Engineer: The target is the bifunctional 4-hydroxy-2-oxoglutarate aldolase/2-dehydro-3-deoxy-phosphogluconate aldolase from Alicyclobacillaceae, possibly one domain of it.
Target sequence: MSRSEVLEEIRTTGLIAILRGYAGRAVPSIVESLIAGGCRAVEVTMNSESAVDLIAELAERFKGRAQIGAGTVLSPQDAEHAIRAGAAFLVAPNLNPQVLQVANTKGCAVFPGAMTPTEIEQAYSLGADAVKVFPSDVLGPAYIRAVRAPLPHIPLVPTGGVSQENAADYIRAGAIAVGVGSHLVPKAATDGTMPQLVQTATEEFLAVIQSAKRALSPS
Starting minibinder, 64 residues: SSWDDLSPEEKIAELERIAVALYKLLQRLKKAGAPDEAQEAVEELIEYLGEEARELQEELEEES

In silico complex, binder last:
Amino acid sequence: MSRSEVLEEIRTTGLIAILRGYAGRAVPSIVESLIAGGCRAVEVTMNSESAVDLIAELAERFKGRAQIGAGTVLSPQDAEHAIRAGAAFLVAPNLNPQVLQVANTKGCAVFPGAMTPTEIEQAYSLGADAVKVFPSDVLGPAYIRAVRAPLPHIPLVPTGGVSQENAADYIRAGAIAVGVGSHLVPKAATDGTMPQLVQTATEEFLAVIQSAKRALSPS
Amino acid sequence: SSWDDLSPEEKIAELERIAVALYKLLQRLKKAGAPDEAQEAVEELIEYLGEEARELQEELEEES
């Protein structure tokens, strides 16, 4: 799947699920539940135990059902390892030009993190497919709207503190998708024993996002 | 059937069914602007059910 097709799939659902710090044995069950709930993009953070092997397992297991990416990709070596493992996209909290260089050379979708208009524009000019606005909970959806006014061509993915209560506001502000961590995986379900709880949380989150997207469609 | 008649797998499923119902209640409480104490009480119940399910799951894995 090309990087533009990966981005379009993310734009269609409006959601990237972020898995940080779960026990590796729980992750496949959690991912299955997210996908059953309608999520189509899941990132595993590179600082997770055995992250490269886990990405390889998930990418193979969920081939054709969801895009498995790598998060917290801070170095070109991590980028290369993640891509070799089968990651469909790379996500980072920051902008490292060497990570973008690896992604661009390999034809892999990449979503660097940035906060300010200068960083956002620089990330896009270096070849980012979309820019993760992190941490978004500091300034909220109004910030997204403000940045989008002079930079309407840059796809933004607000991340950090996104919940069912504010996700629609981010979409209405012009975000193409939101990055969501703990609000998709209730604390009771983090060991993988409550798959229907994860599925329900995901369905409800996507319903909020899709309702907001439909409201933005021309009539 | 009573709780004592359920297998560990059935108990886990029942705990999850209750947790899902409580999760849906929590979302309604948030939309309604319910007091923080009410929201926290429901969150604590969901977490309690998760702990009970985890303990049952660990017992099943130890016996396999």
């Amino acid at each position: 799947m090309s990087r533009s097709e990966v981005l379009e799939e993310i734009r269609t659902t409006g959601l990237i699920a972020i898995l940080r710090g779960y026990a590796g044995r729980a992750v496949p069950s959690i991912v299955e539940s997210l996908i059953a709930g309608g999520c189509r993009a899941v990132e595993v953070t590179m600082n997770s135990e055995s992250a490269v092997d886990l990405i390889a397992e998930l990418a193979e297991r969920f081939k054709g059902r969801a895009q498995i990416g790598a998060g917290t990709v801070l170095s070109p070596q991590d980028a290369e390892h993640a891509i070799r493992a089968g990651a469909a996209f790379l996500v980072a909290p920051n902008l490292n030009p060497q990570v973008l260089q690896v992604a661009n050379t390999k034809g892999c979708a990449v979503f660097p993190g940035a906060m300010t208009p200068t960083e956002i524009e620089q990330a896009y000019s270096l070849g980012a497919d979309a820019v993760k606005v992190f941490p978004s909970d500091v300034l909220g959806p109004a910030y997204i709207r403000a940045v989008r006014a002079p930079l309407p061509h840059i796809p933004l993915v607000p991340t950090g503190g996104v919940s069912q209560e504010n996700a629609a506001d981010y979409i209405r502000a012009g975000a193409i998708a939101v990055g969501v961590g703990s609000h998709l995986v209730p604390k009771a379900a983090t060991d993988g024993t409550m798959p229907q709880l994860v599925q329900t949380a995901t369905e409800e989150f996507l319903a909020v996002i899709q309702s907001a997207k439909r409201a933005l469609s021309p009539s | 059937s009573s709780w004592d008649d359920l297998s560990p797998e059935e108990k886990i499923a029942e705990l999850e069914r209750i947790a899902v119902a409580l999760y849906k209640l929590l979302q309604r409480l948030k939309k309604a602007g319910a007091p923080d104490e009410a929201q926290e009480a429901v969150e604590e119940l969901i977490e309690y059910l998760g702990e009970e399910a985890r303990e049952l799951q660990e017992e099943l894995e130890e016996e396999s």
The structures and the effects of every swap are computed from modelled interfaces; none is measured by experiment.

Engineer: The first mutant pairs two swaps on the binder's helix 1, E16D and Q27R. What happens to predicted affinity for the target when they go in together?

Analyst: Predicted affinity rises, by a large margin, so both swaps join the parent. In the starting design, E16 hydrogen-bonds to the backbone of the target's Q196 and L197 and rests against M194, P195 and Q196. D16 keeps those hydrogen bonds and loses only the P195 contact. Q27 merely touches the target's Q164, whereas R27 hydrogen-bonds to it and forms a salt bridge with the target's E165. The new charge pairing probably helps, but the swaps arrive together, so neither can claim the gain.

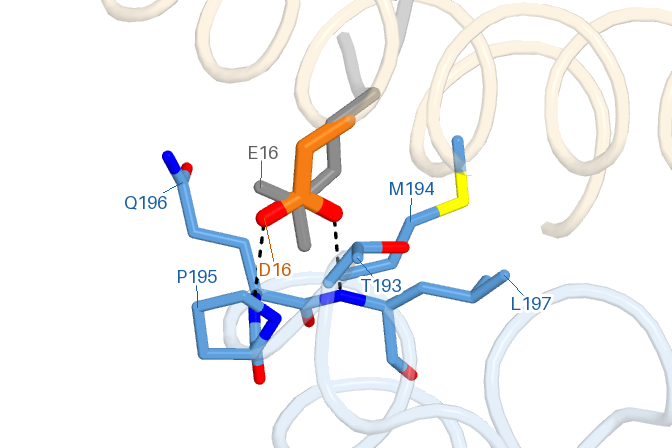
Close-up of E16D, with the old side chain in gray, the new one in orange and target residues T193, M194, P195, Q196 and L197 in blue. Throughout, dashed lines are the polar contacts of just the one model drawn; the text follows the consensus of the predictions, so the two can differ.

Engineer: Next is E47N, on helix 2 of the binder. Is it a predicted upgrade over the parent for binding?

Analyst: Yes, it's a predicted upgrade, a plain one, and N47 is carried forward. E47 sits against the target's K187; the shorter, uncharged N47 has only a light touch on K187 and A188. Contact shrinks while the prediction improves, so the contacts don't explain this result.

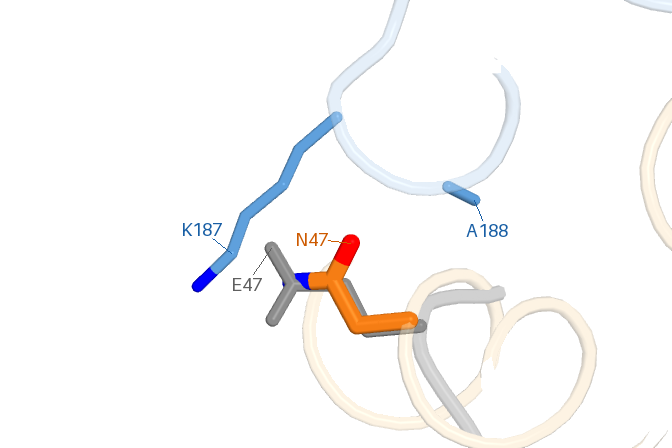
Close-up of E47N beside target residues K187 and A188.

Engineer: Now V20L, in the middle of helix 1. Is the mutant predicted to bind the target more or less avidly?

Analyst: Less avidly, and by a large margin in the prediction, so V20 stays. V20 nestles against the target's Q196, L197 and T200. L20 keeps L197 and T200 but loses Q196, and nearby the binder's Y23 loses its contact with the target's E204. A new contact between the binder's A53 and the target's T193 doesn't make up for it. My inference is that the larger side chain fits poorly in a tightly packed spot.

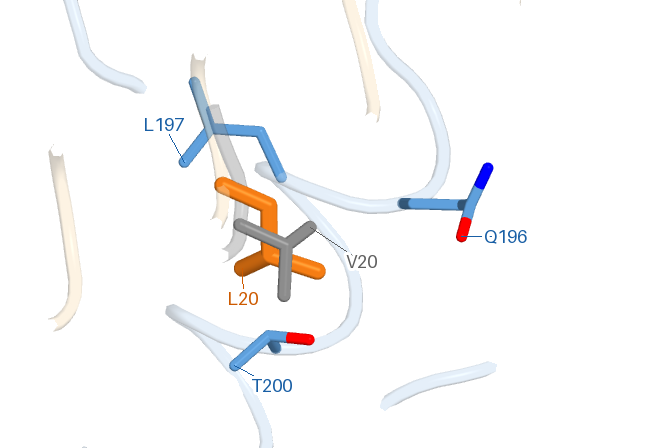
Close-up of V20L with target residues Q196, L197 and T200.

Engineer: Imagine a mutant that differs from the parent only by I12V and R27D, both on helix 1. How would its predicted affinity compare?

Analyst: Far lower than the parent's, according to the prediction, and neither swap is kept. Position 12 grazes the target's T193 before and after. At position 27 the change is bigger: in the current parent, R27 hydrogen-bonds to the target's Q164 and forms a salt bridge with the target's E204, while D27 puts a negative charge near that same glutamate. Repulsion is a likely cause, though this pair alone can't prove it. The binder's K30 does pick up a salt bridge with the target's E165, evidently not enough to compensate.

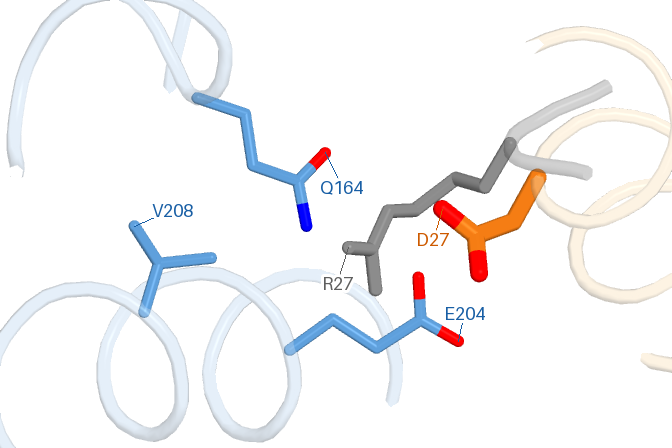
Close-up of R27D with target residues Q164, E204 and V208.

Engineer: Claim: the K24R mutant is a better predicted binder than the parent. Agree or disagree?

Analyst: Disagree; the prediction puts it about equal, and K24 remains. K24, one helical turn after V20, lightly touches the target's T200 and E204. R24 forms a salt bridge with E204, yet no gain is predicted. Both side chains are long and positive, which may be why they are interchangeable here.

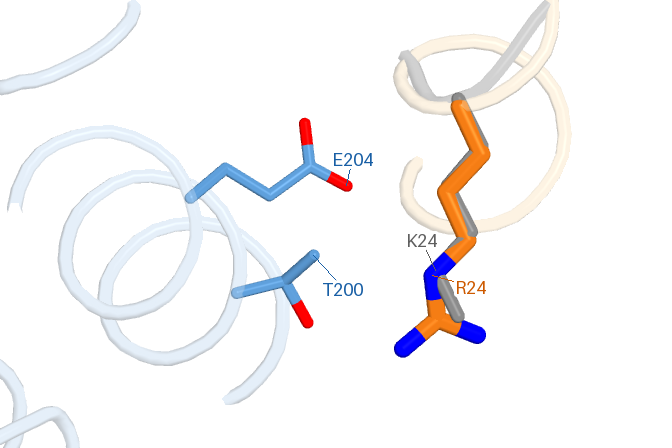
Close-up of K24R with target residues T200 and E204.

Engineer: S2M changes the loop at the binder's start. Gain, loss or neutral for predicted binding?

Analyst: Neutral in the prediction, so the parent is unchanged. Neither S2 nor M2 makes a steady contact with the target, which fits the lack of effect.

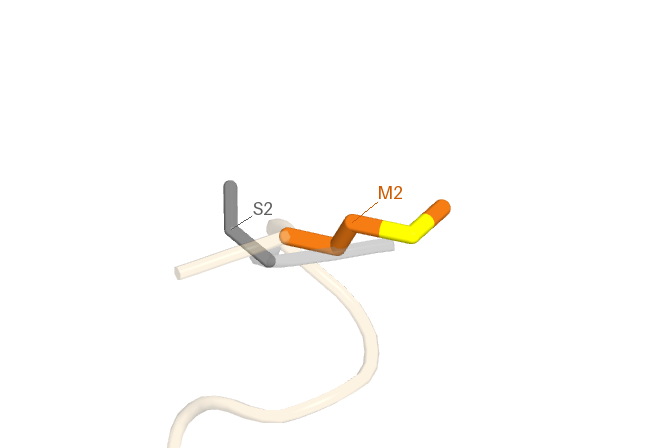
Close-up of S2M, with no target residue near enough to be drawn.

Engineer: Back to position 16, this time with D16L. What happens to predicted affinity?

Analyst: It falls steeply, and D16 stays. The parent's D16 hydrogen-bonds to the backbone of the target's Q196 and L197 and sits against M194 and Q196. With L16, the modelling gives no placement reliable enough to read contacts from. A plausible reason is that leucine's greasy side chain cannot form those hydrogen bonds.

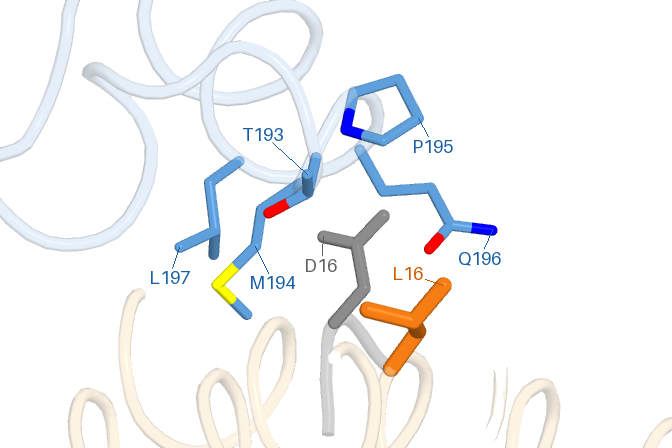
Close-up of D16L with target residues T193, M194, P195, Q196 and L197.

Engineer: The next mutant combines R27M on helix 1 with R54Q on helix 2. Is the pair a predicted upgrade?

Analyst: No, it's a predicted sideways move, and both arginines stay. M27 only brushes the target's Q164, giving up the hydrogen bond and the salt bridge with E204. Q54 still rests against the target's D191 but loses the salt bridge R54 makes there. The binder's K30 gains a salt bridge with the target's E165, which may offset part of the loss.

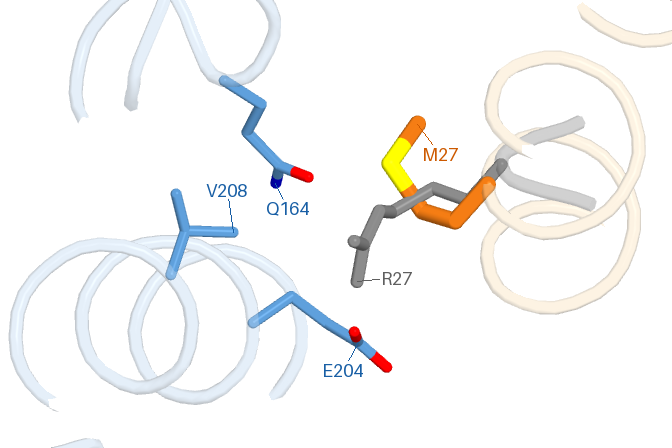
Close-up of R27M with target residues Q164, E204 and V208.

Engineer: After E40D, on helix 2, is the binder predicted to bind more or less avidly?

Analyst: Apparently neither; predicted binding looks unchanged, and E40 stays. Both side chains are acidic, and neither steadily contacts the target.

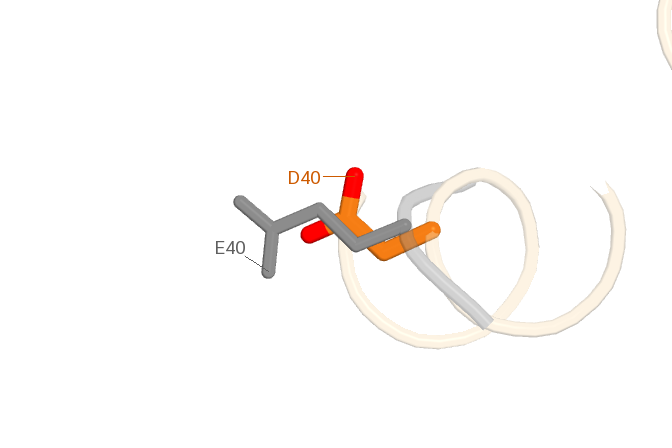
Close-up of E40D, with no target residue near enough to be drawn.

Engineer: Imagine a mutant that differs from the parent only by R27E. How would its predicted affinity compare?

Analyst: Far lower than the parent's in the prediction, so R27 is retained. E27 still hydrogen-bonds to the target's Q164, but its negative charge lies near the target's E165 and E204, where R27 has a salt bridge with E204. K30 again gains a salt bridge with E165, without rescuing the mutant. With no second swap to blame, an acid at 27 looks harmful in itself, probably through charge repulsion.

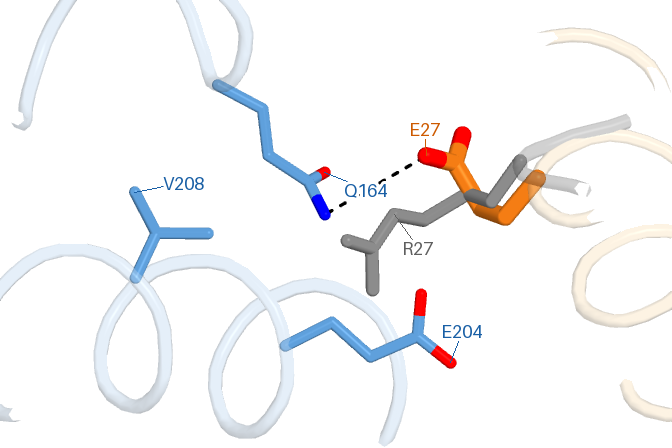
Close-up of R27E with target residues Q164, E204 and V208.

Engineer: Claim: the Q57K mutant, changed on helix 2, is a better predicted binder than the parent. Agree or disagree?

Analyst: Disagree; it's predicted to be about equal, and Q57 stays. Both Q57 and K57 rest against the target's T193, so the added charge appears to matter little.

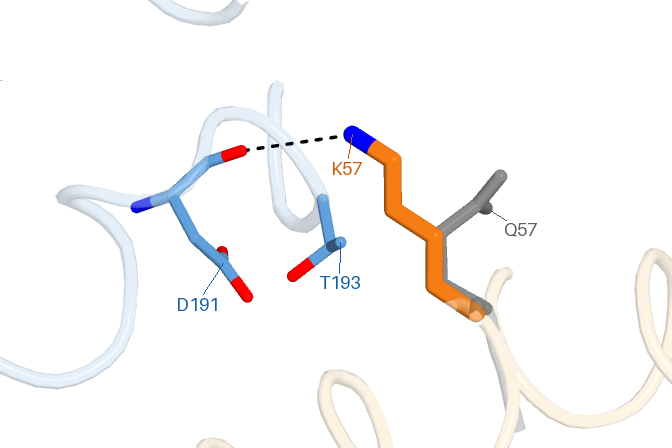
Close-up of Q57K with target residues D191 and T193.

Engineer: Position 24 again, now K24N. Gain, loss or neutral for predicted binding?

Analyst: A predicted loss, plain but not among the steepest, and K24 stays. N24 lightly touches the target's T200 and no longer reaches E204. Its neighbors suffer too: Y23 loses contact with E204, and R27 loses its hydrogen bond to the target's Q164. The shorter, uncharged side chain likely suits a spot near a glutamate less well.

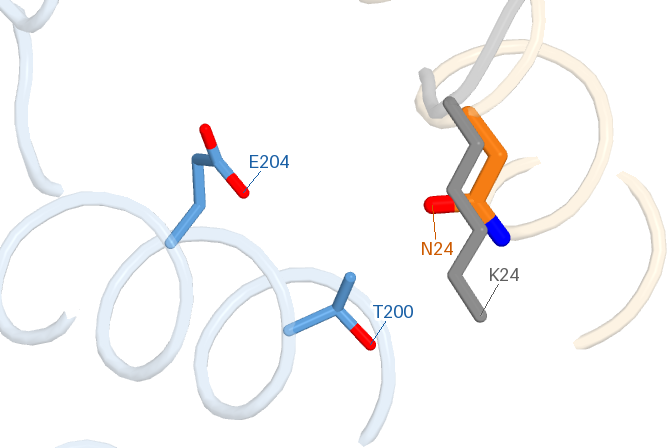
Close-up of K24N with target residues T200 and E204.

Engineer: What happens to predicted affinity with D16I?

Analyst: It falls sharply, and D16 stays in the parent. As with leucine, no trustworthy placement emerges for I16, so its contacts can't be read. Isoleucine also lacks the polar group needed for D16's hydrogen bonds to the target's backbone, the likeliest reason for the drop.

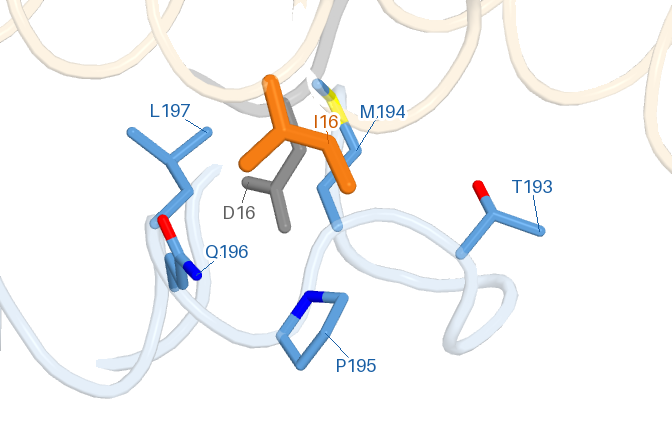
Close-up of D16I with target residues T193, M194, P195, Q196 and L197.

Engineer: Now A13K and A19K together, both on helix 1. Is this a predicted upgrade?

Analyst: No, it's a steep predicted downgrade, and both alanines stay. A13 just grazes the target's Q196, while A19 sits against M194. The mutant's pose is too uncertain to show where either lysine goes. Long, charged side chains may crowd positions filled by small ones, but the pair doesn't reveal which swap does the damage.

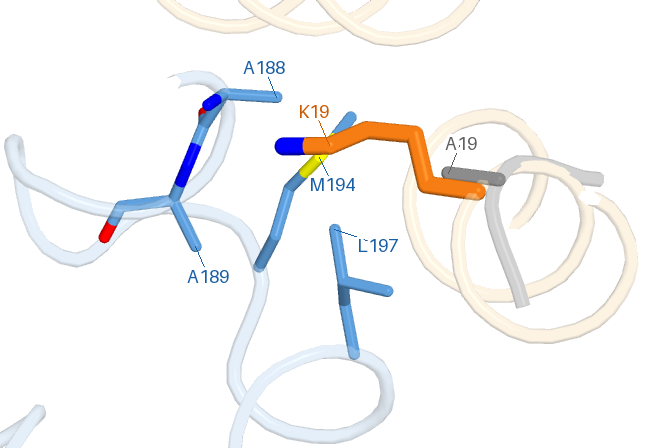
Close-up of A19K laid onto the earlier design's pose, with target residues A188, A189, M194 and L197.

Engineer: With K24E and R27Y introduced together, is the binder predicted to bind more or less avidly?

Analyst: Much less avidly, by the prediction, and neither swap is kept. The mutant removes two positive charges near the target's E204 and adds a negative one, which plausibly hurts. Its pose isn't dependable enough to read new contacts, and the two effects can't be separated.

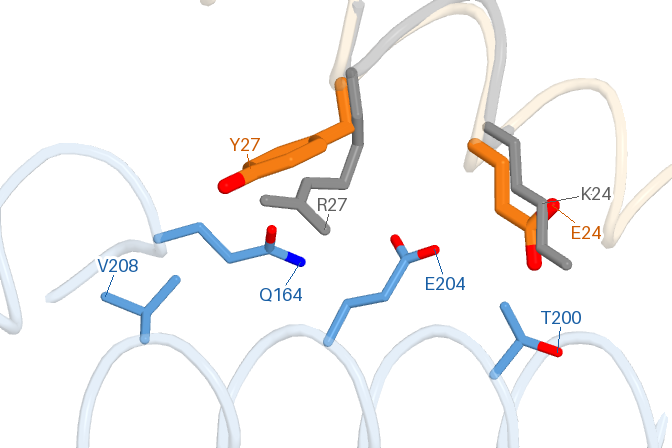
Close-up of K24E and R27Y laid onto the earlier design's pose, with target residues Q164, T200, E204 and V208.

Engineer: Imagine a mutant that differs from the parent only by K24Y and L49V, the latter on helix 2. How would its predicted affinity compare?

Analyst: Far lower than the parent's, as predicted, so both positions stay as they are. Y24 actually makes fuller contact with the target's T200 and E204, and K30 gains contact with E165. However, R27 loses its hydrogen bond to Q164, while position 49 grazes M194 either way. Losing the positive charge at 24 may contribute, but the contacts don't fully explain so large a drop.

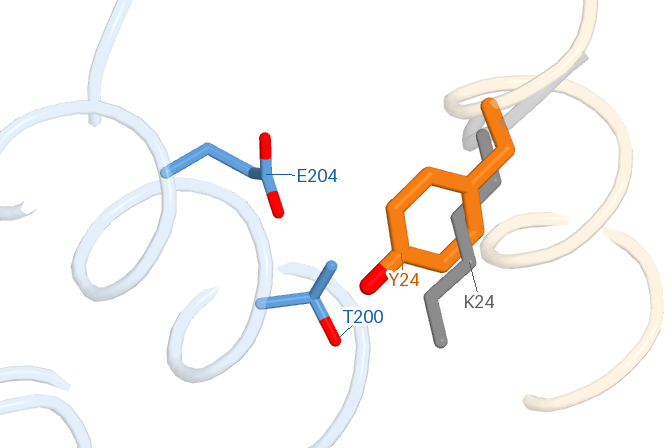
Close-up of K24Y with target residues T200 and E204.

Engineer: Claim: the R17K mutant, on helix 1, is a better predicted binder than the parent. Agree or disagree?

Analyst: Disagree; the prediction is about equal, and R17 stays. Either side chain only skims the target's Q196, and the positive charge is preserved.

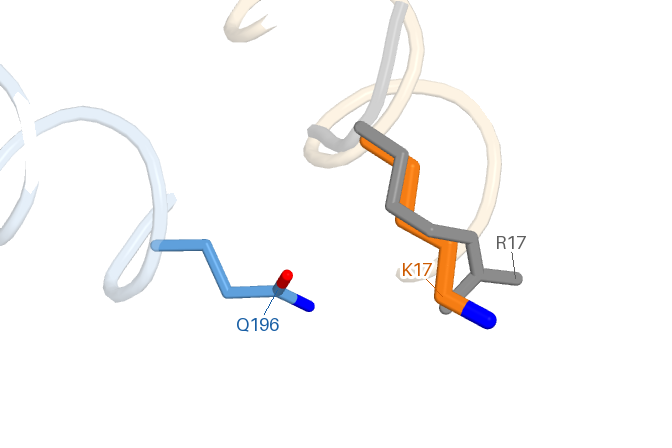
Close-up of R17K with target residue Q196.

Engineer: E40D returns, now alongside R54K. Gain, loss or neutral for predicted binding?

Analyst: Neutral in the prediction, and the parent keeps E40 and R54. Position 40 still lacks steady target contact. K54 stays against the target's D191 but without R54's salt bridge, a loss that seems to cost little.

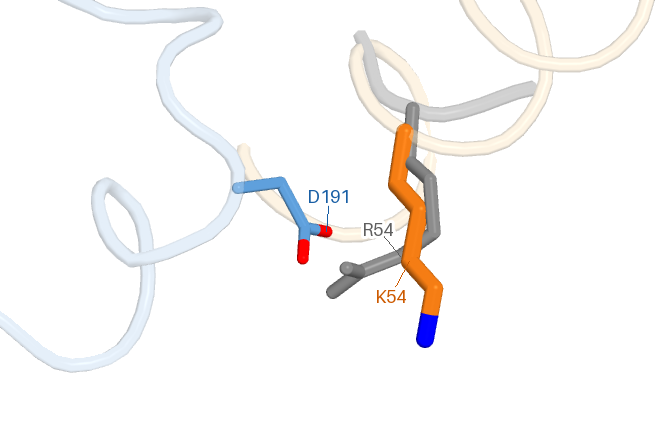
Close-up of R54K with target residue D191.

Engineer: Which design finishes as the best?

Analyst: The parent carrying E16D, Q27R and E47N, predicted to bind far better than the starting design.
Final sequence: SSWDDLSPEEKIAELDRIAVALYKLLRRLKKAGAPDEAQEAVEELINYLGEEARELQEELEEES

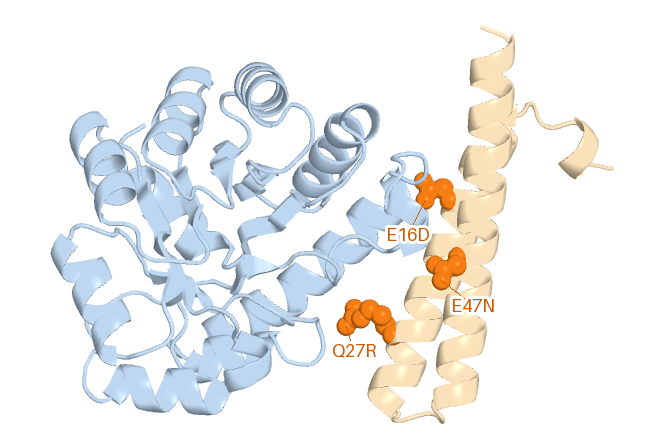
The whole final complex, with the target in pale blue, the binder in pale orange and the side chains that differ from the start as orange spheres.

Engineer: So what does this target want from a binder?

Analyst: The predictions favor a helix 1 that lies along the target's M194 to E204 stretch, with helix 2 in support. Position 16 needs an acid that can hydrogen-bond to the backbone at Q196 and L197; leucine and isoleucine both fail there. D16 arrives with R27, so its edge over E16 is unproven. Position 20 favors compact valine over leucine. Y23 spans L197, A201 and E204 and hydrogen-bonds to Q164, but it is never varied. A19 fits against M194, and lysine there is suspect, though tested only alongside A13K.

Near the target's E165 and E204, avoid acids at position 27. Arginine suits it, and methionine is tolerated in combination with R54Q. At 24, keep lysine or arginine: asparagine is worse, and the mutants with glutamate or tyrosine fare much worse, though each carries a second swap. On helix 2, asparagine beats glutamate at 47 for reasons the contacts don't show. Positions 54 and 57 touch D191 and T193 but tolerate the polar or charged replacements tried, with R54 changed only in pairs. Positions 2 and 40, away from the target, offer little to gain from the swaps tried.